Nanobody variants against a Mycoplasmatota thioredoxin family protein

The target, a thioredoxin family protein from Mycoplasmatota (possibly a single domain of it): MSTKIKETTKSGIFPAITNDKQALVVFHQKNCGACIMLEPVLEKLVEKKDVVVYKVDIHNDMEYTREVGIQGTPTILVYEFGKLVNTLVGYRSLDQLLKAL

The starting binder, a 125-residue nanobody: QVQLVESGGGLVQAGGSLRLSCAASGSTDNIGLIGWYRQAPGKQRELVAAIVSGRIKLYADSVKGRFTISRGNAKNTVYLQMNSLSVEDTAVYYCAAYRQDSQKVSSNGPDSDYWGQGTQVTVSS

Predicted structure:
């Protein structure tokens, strides 16, 4: 896993995310096929773009998951300097992610 | 539509081997993940092995070193070679496929765009 992709919880994202020009917060869970498909996409993304990826396992931070209102995984929140600018629900290809940034 | 048909299940002694096959037919050009899940009695369906983007092989920790996923040559067939089987491998094994363009999400347990009917693997001690 790239050093730009961090498995974490809410406390590992805020306030650190305010220093990231672009960041993704990716909610995922074990045995999720779309989440599994997304993993190599995220690795390629951080190779091509100056973006930090925070991954949150929904079962490891249920309070944050509920706070955000996550209805399913994967859910990708797009941040710019700590401000939420887009939400993507479901799997995205690398081209789709690049277009959404 | 994609149809997935599993074969190769059965009864095997502990320490033995089985090879499962999954034949995919229909509109298969847009599959981004194909692989195997299993469900033991009283447990959730769990990932066993998958091929992502046609190349990347992923395995559950419980099967690493014992199971091998592979693709057939010109066919949309996926194999699961299962070696050193133990009683804990007893389950219904499902072929699963996920479209590359799917926006489907998992809200409660494993989800996939397509599932096979399942094939029983029973490992006797």

The site covered the target's Gln29–Cys32 loop, a largely nonpolar helical face made of Gly33, Ala34, Ile36, Met37 and Pro40, and the nearby stretches Gln71–Thr73 and Val89–Tyr91. The nanobody met the helix with Leu33 in CDR1, Val52 and Ile56 in CDR2, and Tyr98 in CDR3. Its framework residues Tyr37 and Leu47 hydrogen-bonded to target Asn31, while Val105 and Ser106 in CDR3 lay along target Thr73. Numbering is sequential along each chain and follows no antibody scheme.

Every structure and binding effect here was computed, so treat each as a plausible estimate that no experiment has checked.

1. The first candidate, Y98V, was predicted to stabilize the complex and became the running best. Tyrosine had rested on target Gly33, Ala34 and Met37, and valine gave up only Ala34. Backbone hydrogen bonds appeared from binder Gly109 and Asp111 to target Gln29 and Gly33, though binder Leu33 and Ser106 lost some packing. The aromatic ring may have been too bulky for CDR3 to settle comfortably.

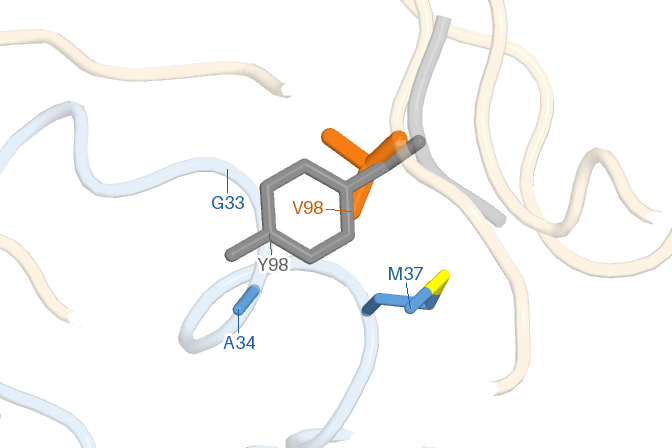
Y98V beside target Gly33, Ala34 and Met37, with the old side chain in gray, the new one in orange and target residues in blue. Throughout, dashed lines are the polar contacts of just the one model drawn; some don't hold up in repeat predictions, and the text doesn't count them.

2. With L33I, the modelled interface deteriorated sharply. Leucine had lain against target Ile36 and Met37, but the isoleucine variant could not be placed reliably. Since the two side chains share size and hydrophobicity, shape was the likely issue: isoleucine branches right next to the backbone.

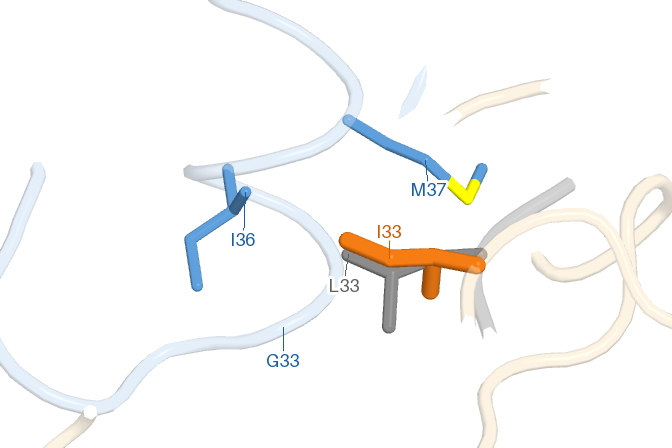
L33I with target Gly33, Ile36 and Met37.

3. L33Q was predicted to destabilize the complex severely. No dependable binding pose emerged, so there were no new contacts to read. A polar amide was presumably a poor substitute for leucine against the greasy side chains of target Ile36 and Met37.

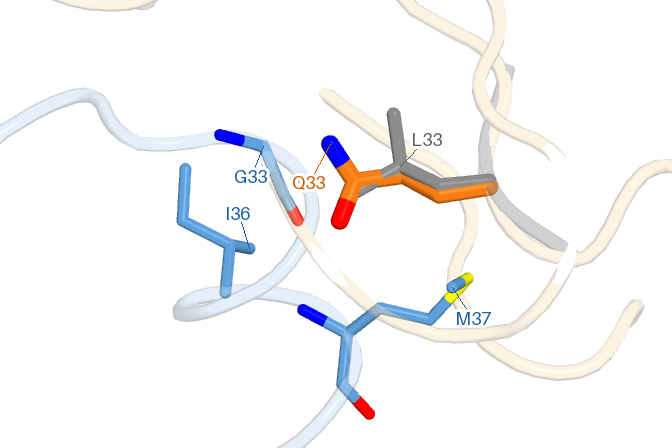
L33Q overlaid on the earlier design's pose, near target Gly33, Ile36 and Met37.

4. The next candidate carried L33V/V105T, and its modelled interface deteriorated badly, leaving the pose uncertain. One mutation shortened the leucine facing target Ile36 and Met37, and the other put a hydroxyl where valine had met target Gly72 and Thr73. Position 33 was a plausible culprit given the previous candidates, but the effects could not be separated.

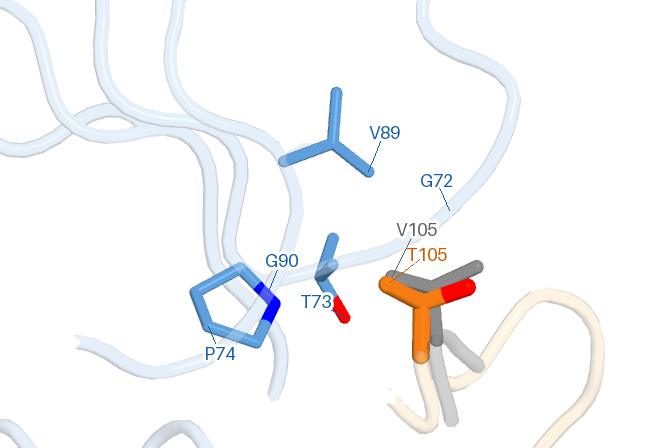
V105T among target Gly72, Thr73, Pro74, Val89 and Gly90.

5. G32R, in CDR1, was predicted to be strongly destabilizing. The glycine had only grazed target Met37, yet with arginine the nanobody had no trustworthy placement. That faint contact explained little. Perhaps the loop needed glycine's backbone freedom, or lacked room for a long, charged side chain.

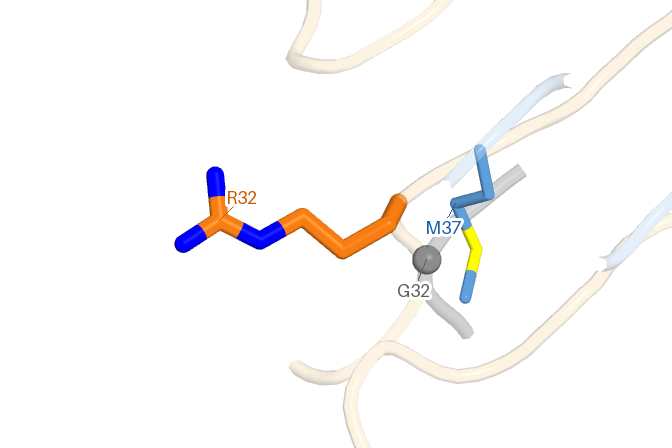
G32R next to target Met37.

6. V98L improved the modelled interface and was carried forward. Leucine touched target Gly33 and Met37, just as valine had. Around it, binder Leu33, Leu47 and Leu58 gained packing against target Gly33, Asn31 and Ile36, respectively, while the backbone hydrogen bonds from binder Gly109 and Asp111 disappeared. Leucine may have offered a useful middle size, reaching further than valine without tyrosine's bulk.

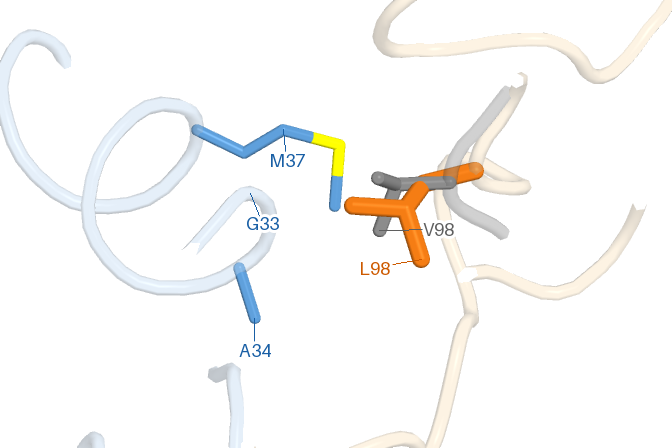
V98L facing target Gly33, Ala34 and Met37.

7. S106Q/S112L was predicted to stabilize the complex, making it the new running best. Gln106 kept serine's backbone hydrogen bonds to target Gln29 and Thr73 and its contact with Cys32. The longer side chain also lay against target Gln29, and its amide hydrogen-bonded to that residue and to the backbone of Lys30. Leu112 brushed target Gly33, where serine had made no lasting contact. Binder Leu98 and Val105 picked up target Ala34 and Val89, while binder Pro110 eased off Asn31. The contacts suggested glutamine as the main contributor, although neither mutation was tried alone.

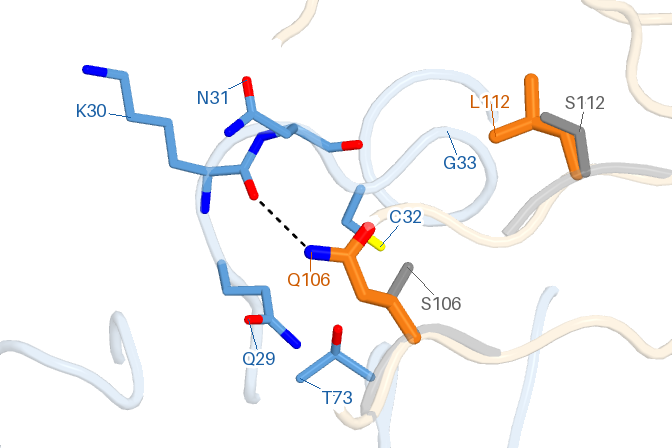
S106Q/S112L with target Gln29 through Gly33 and Thr73.

8. The modelled interface deteriorated with L98I. Isoleucine still met target Gly33 and Met37 but no longer reached Ala34. Both valine and isoleucine had now ranked below leucine here, suggesting that branching beside the backbone suited this patch of helix less well.

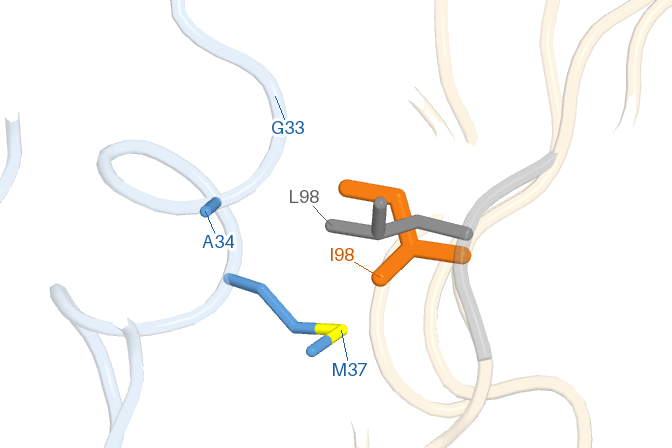
L98I against target Gly33, Ala34 and Met37.

9. V105A/Q106S was predicted to destabilize the complex. Alanine kept target Gly72 but lost Thr73 and Val89. Serine preserved the backbone hydrogen bonds of position 106 while giving up glutamine's side-chain bonds and packing, and binder Leu98 slipped off target Gly33. A new backbone bond between binder Lys104 and target Tyr91 apparently could not make up for trimming both side chains.

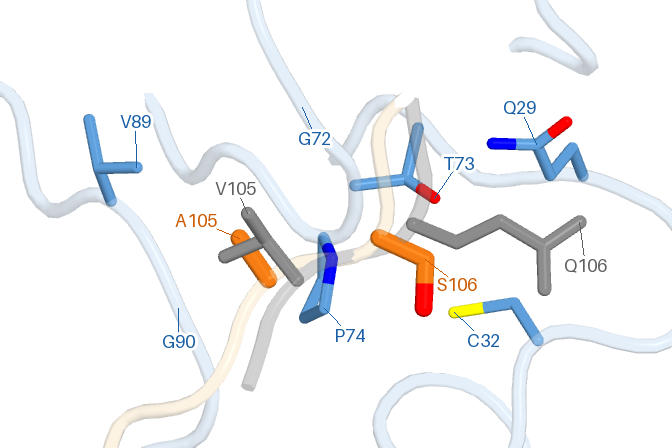
V105A/Q106S with target residues including Gln29, Cys32, Gly72, Thr73 and Val89.

10. With L58N/Q100D, the modelled interface improved, and both mutations joined the running best. Asn58 stayed against target Ile36, as leucine had. Gln100 had hydrogen-bonded to target Tyr91, whereas aspartate only skimmed Tyr91 and Met37. The gains appeared elsewhere: binder Tyr37 bonded to the backbone of target Gly33, and binder Val52 reached Ile36. A subtle reseating may have been responsible, but neither mutation could be credited individually.

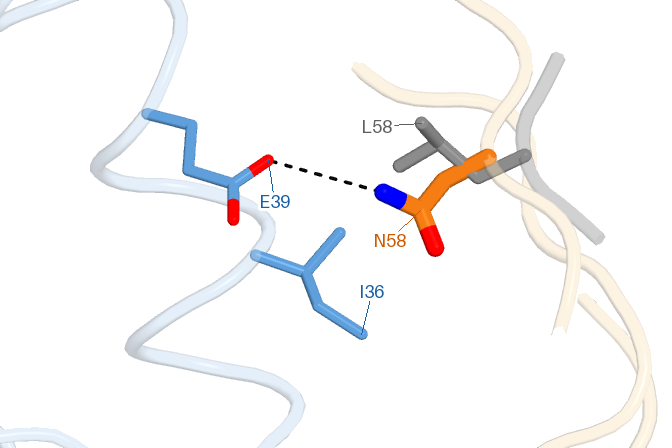
L58N beside target Ile36 and Glu39.

11. D100S left the modelled interface essentially unchanged, so the running best kept its aspartate. Both side chains made only glancing contact with target Met37 and Tyr91, and the negative charge seemed to contribute little.

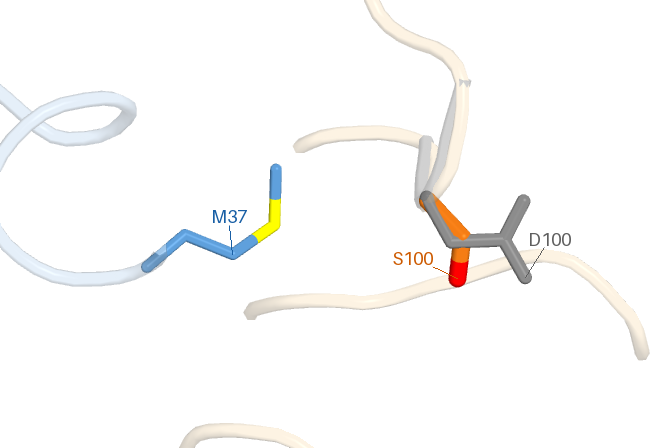
D100S near target Met37.

12. V52G/Q106H was predicted to destabilize the complex greatly. Glycine erased valine's packing against target Ile36, Met37 and Pro40. Histidine kept the backbone pairing with target Thr73 and still lay against the Gln29–Cys32 loop, but traded the hydrogen bonds with Gln29 and Lys30 for bonding to the Asn31 backbone. Binder Tyr37 lost its hold on Asn31, and binder Ser107 lost its bond to the backbone of target Gln71. Either mutation, or both, could have caused the drop.

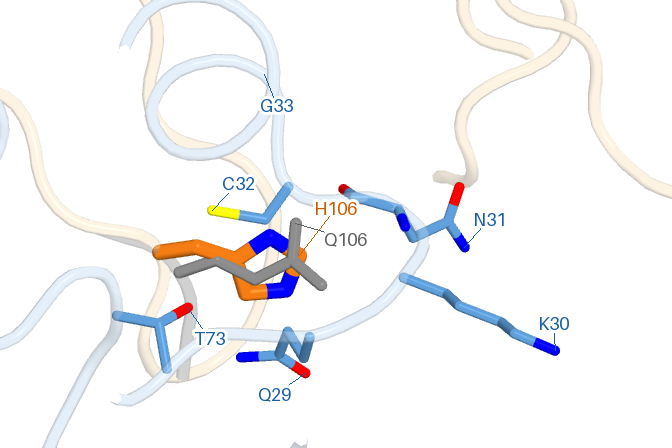
Q106H with target Gln29 through Gly33 and Thr73.

13. For D100S/V105I, predicted stability stayed about level, and the running best stood. Ile105 covered target Gly72, Thr73 and Val89 as valine had, while Ser100 remained at the margin of Met37 and Tyr91. With D100S already neutral alone, the extra carbon at position 105 appeared to be tolerated without adding anything.

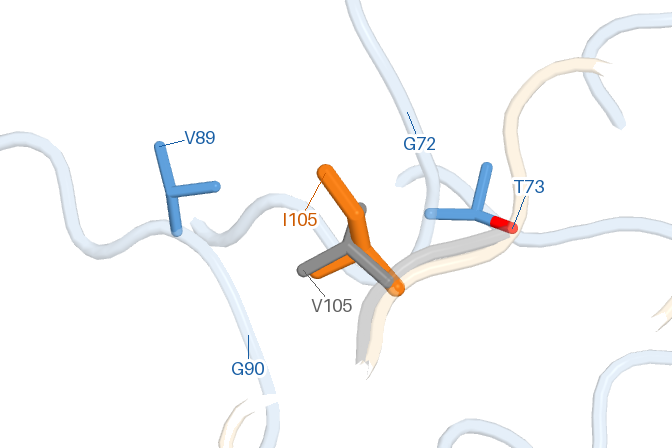
V105I among target Gly72, Thr73, Val89 and Gly90.

14. L33F/L98I made the modelled interface deteriorate. Phe33 retained leucine's contacts with target Gly33, Ile36 and Met37, and Ile98 this time retained Gly33, Ala34 and Met37. However, binder Val52 lost target Ile36, and binder Ser107 lost its bond to Gln71. Because L98I had been unfavorable alone, the effect of phenylalanine remained unclear.

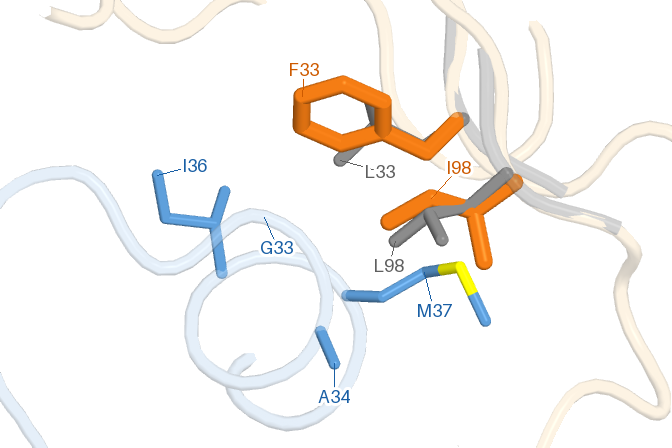
L33F/L98I facing target Gly33, Ala34, Ile36 and Met37.

15. R99G was predicted to destabilize the complex. Arginine and glycine each barely reached target Met37, so the contacts offered no explanation. One possibility is that glycine loosened CDR3 right beside the binder's Leu98.

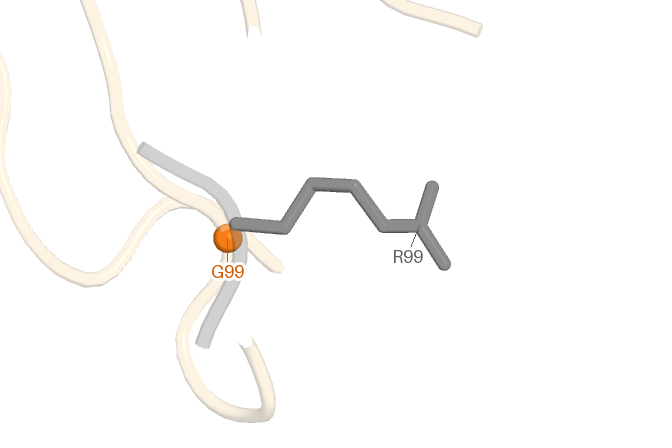
R99G, with no target residue near enough to be drawn.

16. The modelled interface deteriorated under N58K/P110S. Lys58 kept the contact with target Ile36 and added a salt bridge to Glu39, while Ser110, like proline, only brushed target Asn31. Within CDR3, Leu98 lost target Gly33, Val105 lost target Thr73, and Gln106 lost its side-chain bond to target Gln29. Removing a rigid proline may have relaxed the loop, although the lysine could also have been at fault.

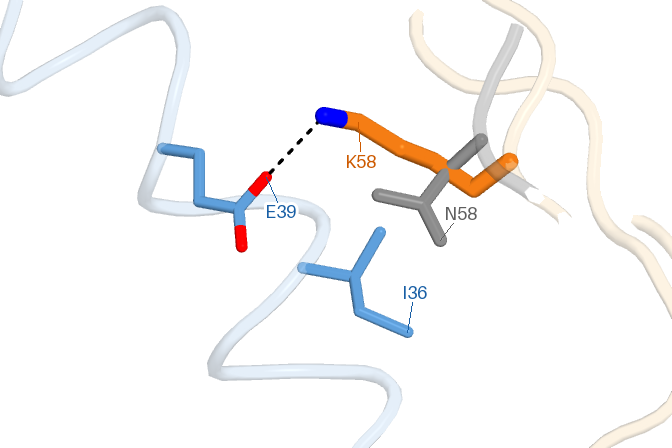
N58K beside target Ile36 and Glu39.

17. L33N/Q106V was predicted to destabilize the complex by a wide margin, and the nanobody shifted on the target. Asn33 left the helix to hydrogen-bond and pack with target Tyr91. Val106 kept the backbone bonds and the contact with target Cys32, but had no amide to offer Gln29 or Lys30. Binder Tyr37 let go of target Asn31 and Gly33. New contacts from binder Gln44, Ala50 and Ile56 to target Asn31, Met37 and Lys44 evidently did not compensate.

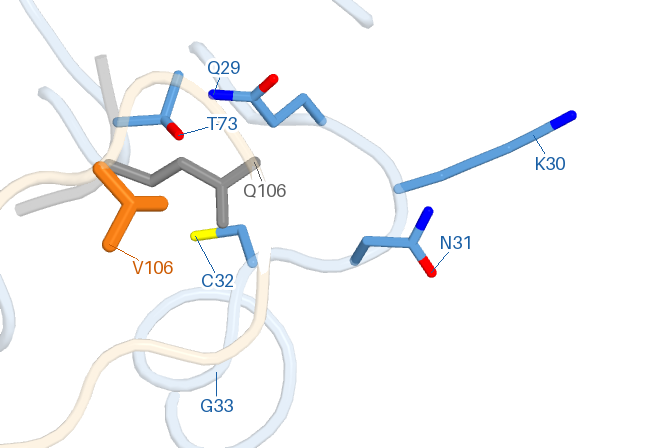
Q106V with target Gln29 through Gly33 and Thr73.

18. D100V made no appreciable difference to the modelled interface and was not kept. Like aspartate, valine scarcely touched target Met37 and Tyr91. Charged, polar and nonpolar side chains of modest size had fared alike here, probably because none engaged the target closely.

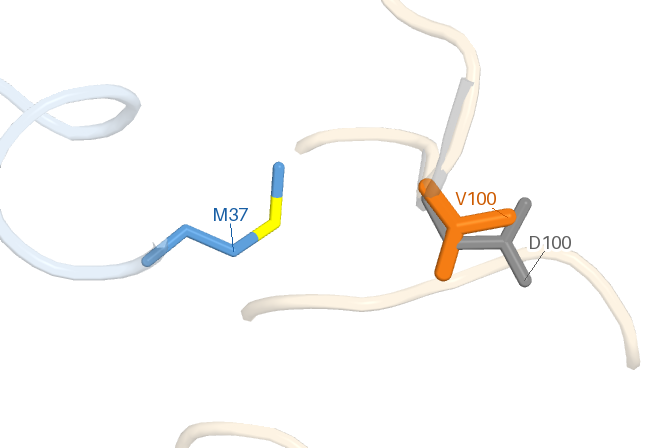
D100V near target Met37.

The best design overall was candidate 10, which differed from the start by L58N/Y98L/Q100D/S106Q/S112L. Its interface was modelled with confidence, and it was predicted to form a far more stable complex than the starting nanobody.

Its sequence: QVQLVESGGGLVQAGGSLRLSCAASGSTDNIGLIGWYRQAPGKQRELVAAIVSGRIKNYADSVKGRFTISRGNAKNTVYLQMNSLSVEDTAVYYCAALRDDSQKVQSNGPDLDYWGQGTQVTVSS

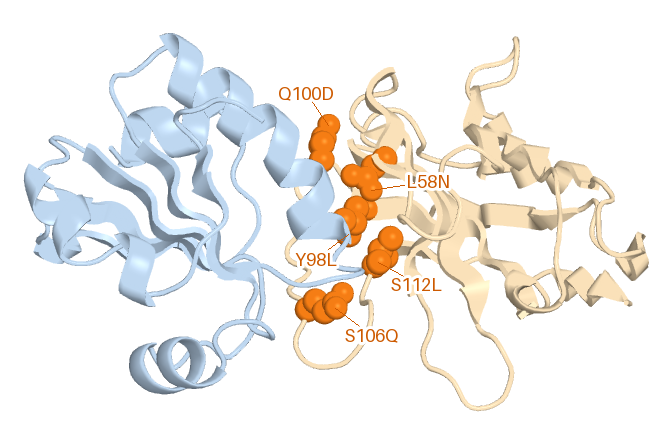
The whole final complex, with the target in pale blue, the binder in pale orange and the side chains that differ from the start as orange spheres.

Against this target, the predictions favored well-shaped nonpolar side chains over the helix. The binder's Leu33 and Leu98 together covered target Gly33, Ala34, Ile36 and Met37, and its Val52 and Ile56 extended that cover to Pro40. Hydrophobicity alone was not enough, since leucine outranked isoleucine at position 33 and tyrosine, valine and isoleucine at position 98.

Along the target's loops, the favored design relied on hydrogen bonds. Its Tyr37 and Leu47 held target Asn31, its Ser107 reached the Gln71 backbone, and its Gln106 paired with the Thr73 backbone while extending an amide to Gln29 and Lys30. Binder position 105 accepted valine or isoleucine, both long enough to reach target Val89, and position 100 took aspartate, serine or valine equally well.

The predictions argued against polar or beta-branched residues at binder position 33, arginine in place of Gly32, and glycine in place of Arg99, even though the last two sites hardly touched the target. Shrinking the binder's Val52 or Val105 and replacing its Gln106 or Pro110 also looked unfavorable, though that evidence came only from paired mutations. An added salt bridge or hydrogen bond was no assurance of a better modelled complex when established contacts were lost along the way.